# Mutating a minibinder against a Candidatus Desantisbacteria thioesterase

Target thioesterase: MNMAEKFEIEIRVPYAHTDLMATVYYSHYFEYFERARVELLRHIGFSHKKLEQGGTCLVVTEAFCKYLRPARYDDVLILRPWIADVGSASVLIEYEILNKETGAIVTKGSTKLAFVDGKGKVCRAPQDMAERLKQEIQS

Starting minibinder, 63 residues: MSKEILEKAVKVVLSPFSSADQDISHRLVGFIGPDGNEYVRVRVEHKGKEVADEIIKIADLEQ

A model of the two together, with the target as the first chain:
Amino acid sequence: MNMAEKFEIEIRVPYAHTDLMATVYYSHYFEYFERARVELLRHIGFSHKKLEQGGTCLVVTEAFCKYLRPARYDDVLILRPWIADVGSASVLIEYEILNKETGAIVTKGSTKLAFVDGKGKVCRAPQDMAERLKQEIQS
Amino acid sequence: MSKEILEKAVKVVLSPFSSADQDISHRLVGFIGPDGNEYVRVRVEHKGKEVADEIIKIADLEQ
Repeated sequence: MNMAEKFEIEIRVPYAHTDLMATVYYSHYFEYFERARVELLRHIGFSHKKLEQGGTCLVVTEAFCKYLRPARYDDVLILRPWIADVGSASVLIEYEILNKETGAIVTKGSTKLAFVDGKGKVCRAPQDMAERLKQEIQS
Repeated sequence: MSKEILEKAVKVVLSPFSSADQDISHRLVGFIGPDGNEYVRVRVEHKGKEVADEIIKIADLEQ
């Protein structure tokens, strides 16, 4: 049963993210996904700084976003990223974003990222990272 | 693709839709075209129906 604990972070929606409709414009949800992804990877030991020092970075190759409910200025959003799949040179991360006050799902999405080397070529995930990412799925 | 490229591509393709609209989804896929340039394909559904399928040259978004 119970993997009751989920990794999550919170953000408060600033005015700068809202448009004339007083709601968060679609493109800002990729910023929310990115923030969640960076903090998840840091949490499991693979900050972007550490990856870059090892000669590897992550590049988004595919993205998906489904908008279920709007978010508005000053809403507090709960961002829940998780590792959904790990390939030899890629990782799939899925996301849910909830309104903290109402509990309603605002957005669902995913990003597929490729590992690339210093020449910009797709490369294998570092072995230790791949193993740790796979453990995250199994938990 | 960078976050900035994803955001710009969404802004271009989703501009006809209000940020308050529900049941909109989109999928973006980056690829290298036969001319060697980078592209992103953006497909949009609204209430389960495809309403857009656009291919955008990434260099055009970087300007």

The site centred on a target strand running from Val59 to Tyr67 and a neighbouring helical stretch bearing Tyr26, Ser27, Phe30, Glu31 and Glu34, with loop residues Asp19, Thr23 and Tyr25 nearby. In the starting design, the binder's first strand, Asp23 to Gly30, paired with the target strand through backbone hydrogen bonds. Its first helix lay against the target's helical residues, and the loop between helix and strand reached target Asp19, Thr23 and Tyr26.

All structures and binding effects described here were computed, and none was measured in an experiment.

## 1. Alanine in place of Ser18 and glutamine in place of Val29

Predicted binding was about the same as for the starting design. In the binder's loop, Ser18 had made a backbone hydrogen bond to target Tyr26, which Ala18 only grazed, and binder Ser19 lost its hydrogen bonds to target Asp19 and Thr23. On the strand, Gln29 rested against target Glu62 as valine had. The separate effects of the mutations were not resolved, and the starting design remained the current lead.

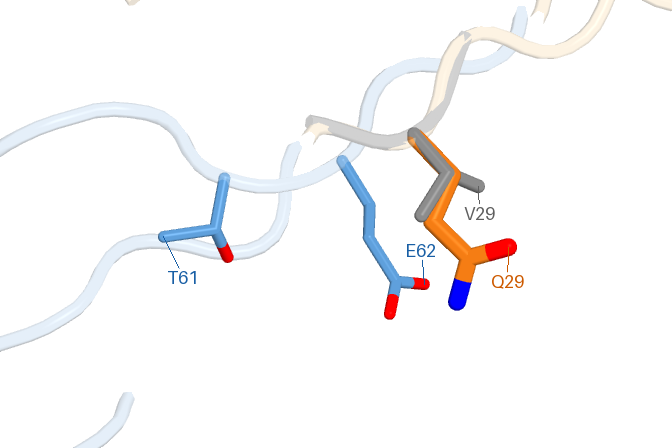
Glutamine in place of binder Val29 near target Thr61 and Glu62, with the old side chain in gray, the new one in orange and target residues in blue. Only one of the repeated predictions is pictured each time, with dashes for its possible hydrogen bonds; the description keeps to bonds found in a majority of the models.

## 2. Alanine in place of His26

The modelled interaction got much stronger, and this variant became the current lead. His26, in the middle of the binder's pairing strand, had touched target Phe30, Cys65 and Tyr67 and hydrogen-bonded to Tyr67. Alanine kept only the backbone hydrogen bond with Cys65, while binder Phe17 gained contact with target Tyr26.

Losing contacts would not itself explain a gain. One possibility is that the bulky, polar histidine fitted poorly among the target's aromatic rings, and a methyl group let the surrounding interface settle.

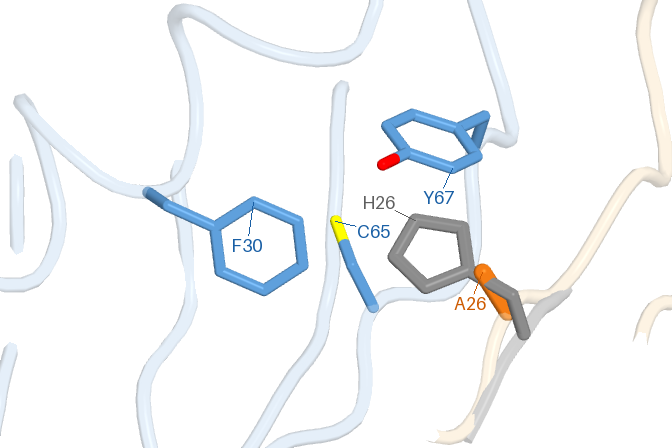
Alanine in place of binder His26, with target Phe30, Cys65 and Tyr67.

## 3. Aspartate in place of Ser15

This variant was expected to be a weaker binder than the current lead and was dropped. Both serine and aspartate at this loop position only brushed target Tyr25, so the contacts did not explain the loss. The added charge may have disturbed the loop's preferred shape.

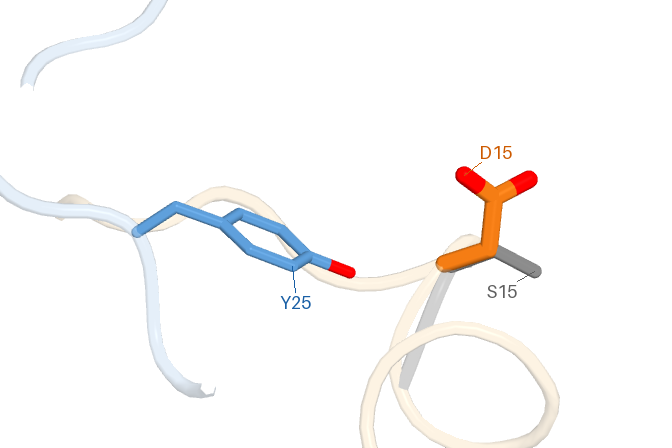
Aspartate in place of binder Ser15, beside target Tyr25.

## 4. Aspartate in place of Ile24

The mutation was predicted to destabilize the complex severely and was not kept. Ile24, on the binder's strand, had nestled against target Tyr26 and Tyr67. Aspartate retained the backbone pairing and contact with Tyr67 but exchanged packing against Tyr26 for a hydrogen bond. Binder Phe17 and Ser18 also lost their contacts with Tyr26, and binder Lys11 left target Tyr25. A charged group probably made a poor substitute for a hydrocarbon next to these rings.

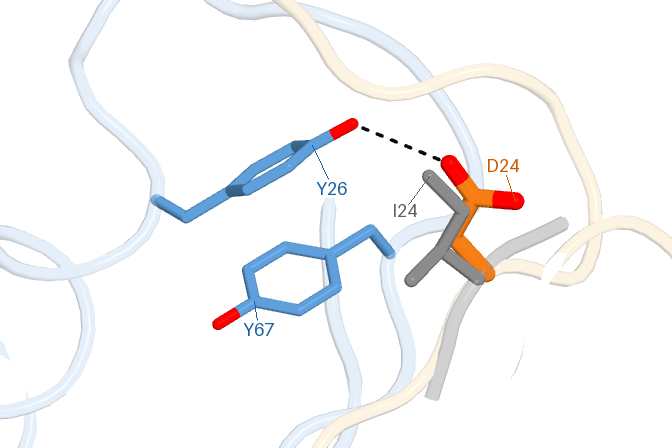
Aspartate in place of binder Ile24, with target Tyr26 and Tyr67.

## 5. Serine in place of Asp23

Predicted binding was weaker, so Asp23 stayed. In the current lead, this residue at the start of the binder's strand formed a salt bridge with target Lys66 and a backbone hydrogen bond with target Tyr67. Serine preserved only the backbone bond, which pointed to the lost charge pair as the likely cost.

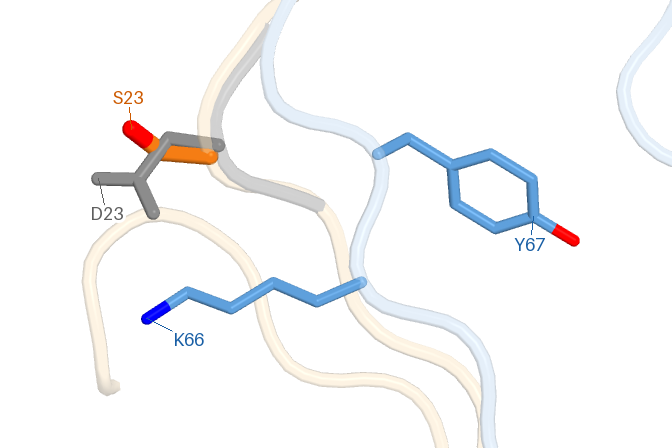
Serine in place of binder Asp23, near target Lys66 and Tyr67.

## 6. Phenylalanine in place of Leu6 and asparagine in place of Ala20

Together these mutations weakened the modelled interaction, and neither was carried forward. Leu6 in the binder's helix had contacted target Phe30, Val60 and Ala63. Phenylalanine touched Val60, Glu62 and Ala63 but no longer Phe30, and binder Met1 lost its packing against target Thr61. Loop position 20 made only glancing contacts with either side chain. The larger ring may have fitted badly at position 6, although the pair did not isolate its effect.

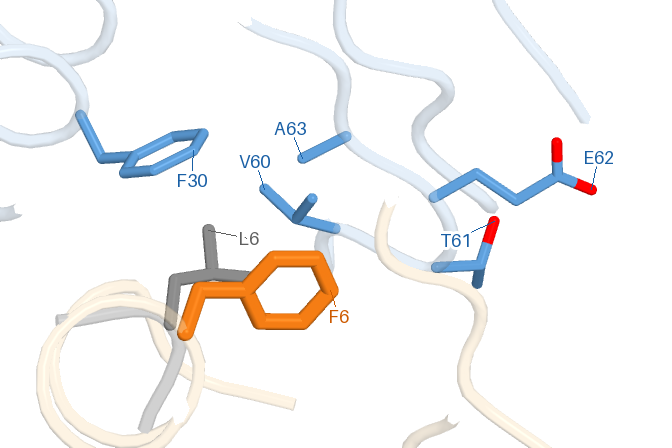
Phenylalanine in place of binder Leu6, with target Phe30 and Val60 through Ala63.

## 7. Histidine in place of Met1

The variant was expected to bind more weakly, and the current lead was retained. Met1 had secured the binder's N-terminus through a backbone hydrogen bond with target Val60 and packing against Thr61. Histidine made no lasting target contact, and binder Leu6 came away from target Phe30. The flexible, nonpolar methionine side chain may have helped hold its backbone in position to pair.

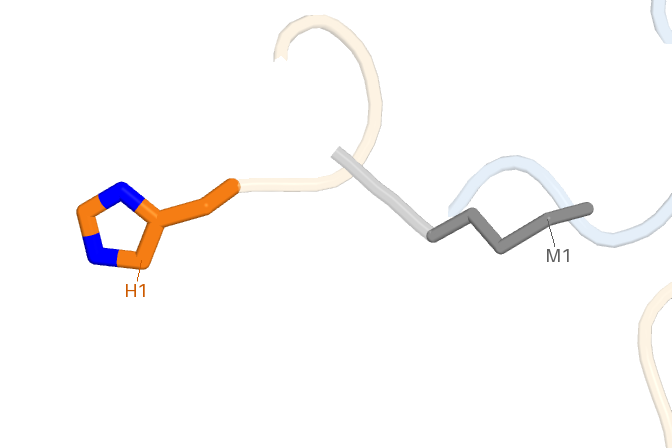
Histidine in place of binder Met1, with the old binder laid onto the new pose and no target residue close enough to be drawn.

## 8. Glutamine in place of Val10 and phenylalanine in place of Asp21

Predicted binding was far weaker, and both mutations were discarded. Val10 on the binder's helix had sat against target Tyr26, Ser27 and Phe30. Glutamine still touched both rings and added hydrogen bonds to the target's Ser27 backbone and Tyr67. Loop position 21 stayed at the fringe of the interface.

Elsewhere, binder Lys11, Phe17 and Ser19 lost packing against target Ser27, Tyr26 and Tyr25, respectively. A longer polar residue may have crowded the aromatic patch, or losing Asp21 may have altered the loop. In either case, the new hydrogen bonds did not compensate.

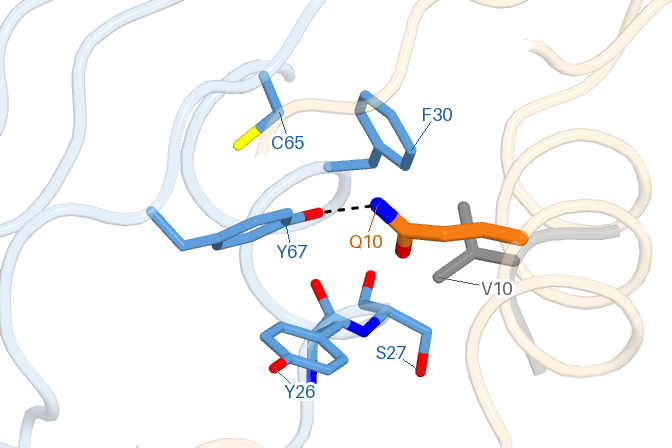
Glutamine in place of binder Val10, among target Tyr26, Ser27, Phe30, Cys65 and Tyr67.

## 9. Asparagine in place of Ser19

The modelled interaction was essentially unchanged, so Ser19 stayed. This binder loop serine had hydrogen-bonded to target Asp19 and Thr23. Asparagine kept the Asp19 bond, replaced the Thr23 bond with one to the target's Tyr26 backbone, and added contact with Val24. Meanwhile binder Lys11 lost contact with target Tyr25 and Ser27, as did binder Phe17 with Tyr26. Gains and losses plausibly cancelled.

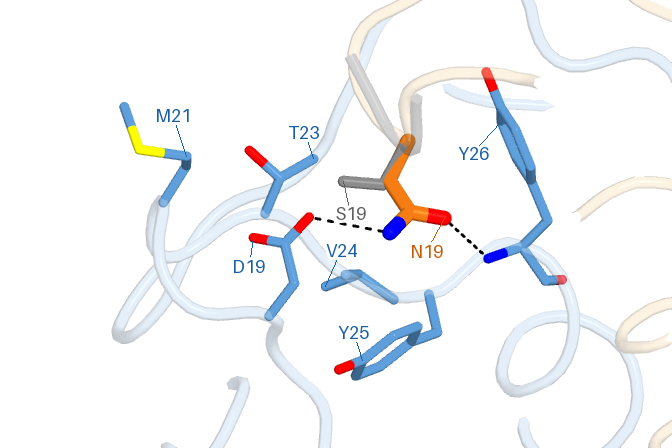
Asparagine in place of binder Ser19, with target Asp19, Met21 and Thr23 through Tyr26.

## 10. Lysine in place of Ile24

Lysine was predicted to destabilize the complex and was not adopted. It lay against target Tyr26 and hydrogen-bonded to it, but lost isoleucine's packing against Tyr67 while keeping the backbone bond there. Binder Phe17 again lost contact with Tyr26. The penalty was smaller than with aspartate, perhaps because lysine's long carbon chain partly replaced the nonpolar surface. Both results suggested that this position needed a hydrophobic residue spanning the two tyrosines.

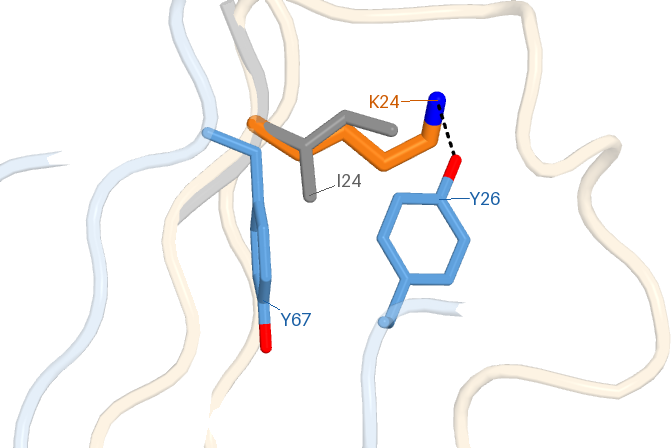
Lysine in place of binder Ile24, with target Tyr26 and Tyr67.

## 11. Methionine in place of Lys3

Predicted binding hardly moved, and the current lead stood. Lys3, early in the binder's helix, had lain against target Glu31 and Glu34 and formed a salt bridge with Glu34. Methionine touched target Phe30 and Glu34 instead. The salt bridge thus seemed replaceable, with new nonpolar contact possibly offsetting its loss.

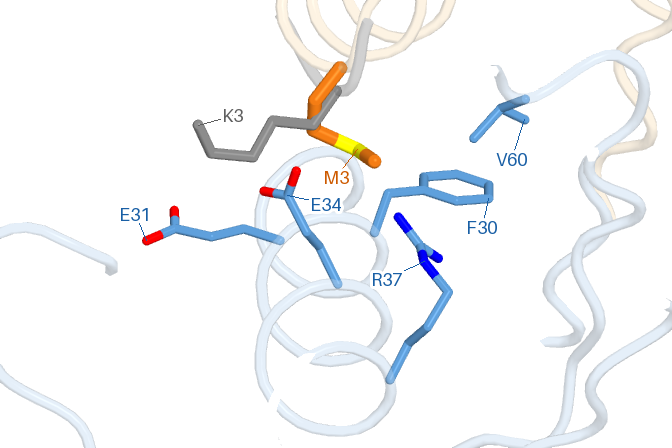
Methionine in place of binder Lys3, near target Phe30, Glu31, Glu34, Arg37 and Val60.

## 12. Isoleucine in place of Ala20

The modelled interaction got weaker, and alanine was kept. Ala20 had only skimmed target Met21, Thr23 and Pro70. With isoleucine, the binder loop's contacts rearranged: the backbones of Ile20 and Phe17 bonded to target Tyr26, and Asp21 met target Pro70. In exchange, Phe17's packing and Ser18's backbone bond to Tyr26 disappeared, along with Ser19's bond to target Asp19. The branched side chain may have forced a less favorable loop shape.

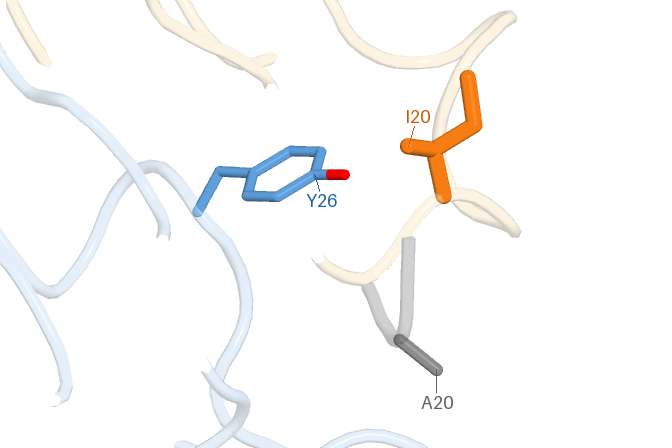
Isoleucine in place of binder Ala20 near target Tyr26, with the old binder laid onto the new pose.

## 13. Leucine in place of Lys3

This mutation was predicted to stabilize the complex, and it joined Ala26 in the current lead. Leucine gave up the salt bridge but kept lysine's packing against target Glu31 and Glu34 and added Phe30, although binder Leu6 lost its own contact with that ring. Methionine had also reached Phe30, without Glu31 and without a gain. Leucine's advantage therefore probably lay in its shape as well as its hydrophobicity.

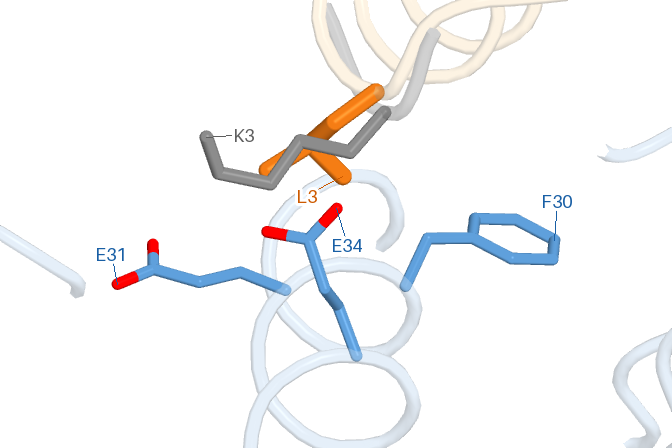
Leucine in place of binder Lys3, with target Phe30, Glu31 and Glu34.

## 14. Isoleucine in place of Leu6 and serine in place of Gln22

The variant was expected to be a stronger binder, and both mutations were carried forward. In the current lead, helix residue Leu6 had been touching only target Ala63; isoleucine reached Phe30 and Val60 instead. In the binder's loop, Gln22 had rested on target Pro70, whereas serine lightly brushed Tyr67, Leu68 and Arg69. Restored hydrophobic packing at position 6 was a plausible cause, but neither mutation was tested alone.

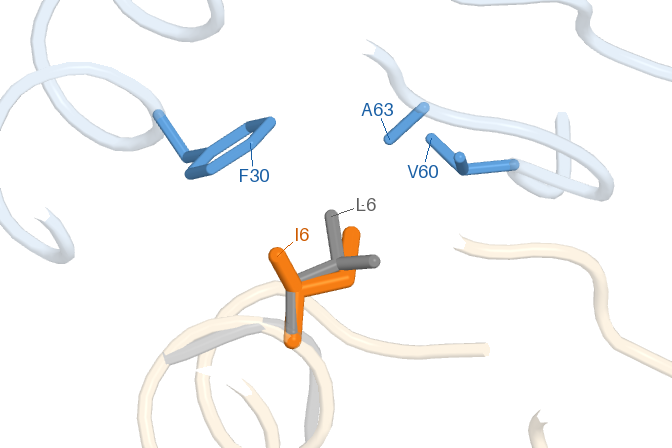
Isoleucine in place of binder Leu6, with target Phe30, Val60 and Ala63.

## 15. Methionine in place of Glu7

Predicted binding stayed level with the current lead, and the mutation was left out. Glu7 on the binder's helix had touched target Ser27 while sitting close to the like-charged Glu31. Methionine removed that charge, kept Ser27 and added target His28, but binder Lys11 lost contact with Ser27. Relieving the apparent repulsion brought no net benefit.

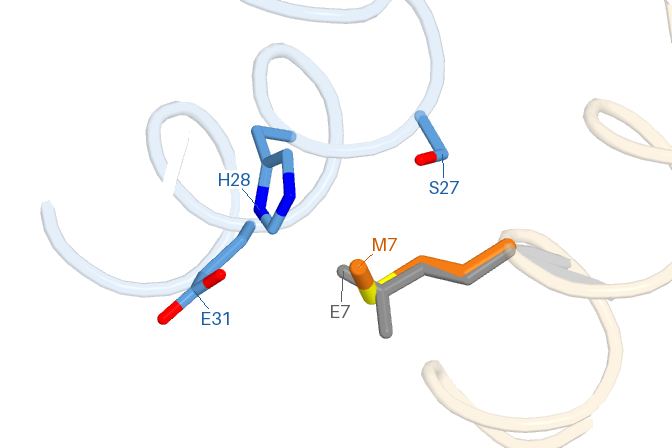
Methionine in place of binder Glu7, near target Ser27, His28 and Glu31.

## 16. Lysine in place of Ser18

The complex was predicted to be about as stable as before, so serine remained. Both residues hydrogen-bonded to target Tyr26 through the binder's loop backbone, which may explain why the side chain mattered little.

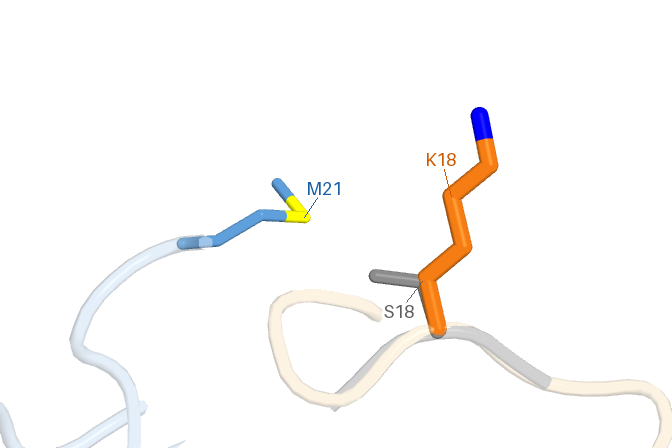
Lysine in place of binder Ser18, near target Met21.

## The final design and what the target favored

The best design was variant 14, carrying Leu3, Ile6, Ser22 and Ala26. Its predicted binding was far stronger than that of the starting design, and its interface was modelled with confidence.

Final sequence: MSLEIIEKAVKVVLSPFSSADSDISARLVGFIGPDGNEYVRVRVEHKGKEVADEIIKIADLEQ

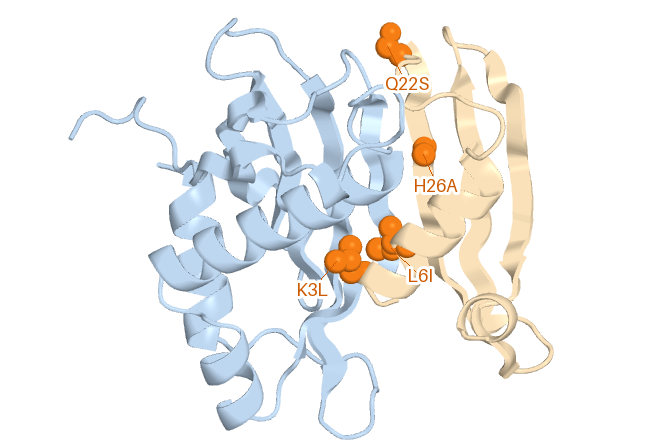
The whole final complex, with the target in pale blue, the binder in pale orange and side chains that differ from the start as orange spheres.

The predictions favored a binder strand paired with target Thr61, Ala63, Cys65 and Tyr67. Along that binder strand they preferred small alanine to histidine at position 26, hydrophobic isoleucine at 24 against target Tyr26 and Tyr67, and aspartate at 23 near target Lys66, although that salt bridge was not seen in the final model. On the helix they favored branched nonpolar residues around target Phe30, namely Leu3, Ile6 and Val10, with Met1 holding the terminus against target Val60.

Binder positions 7, 18, 19 and 29 tolerated the substitutions tried. The predictions disfavored either charge at 24, histidine at 1, aspartate at 15 and isoleucine at 20. Phenylalanine at 6 and glutamine at 10 also looked best avoided, though each was seen only alongside a second mutation. Overall, well-fitted nonpolar packing around the target's aromatic rings fared better in the models than extra hydrogen bonds to them.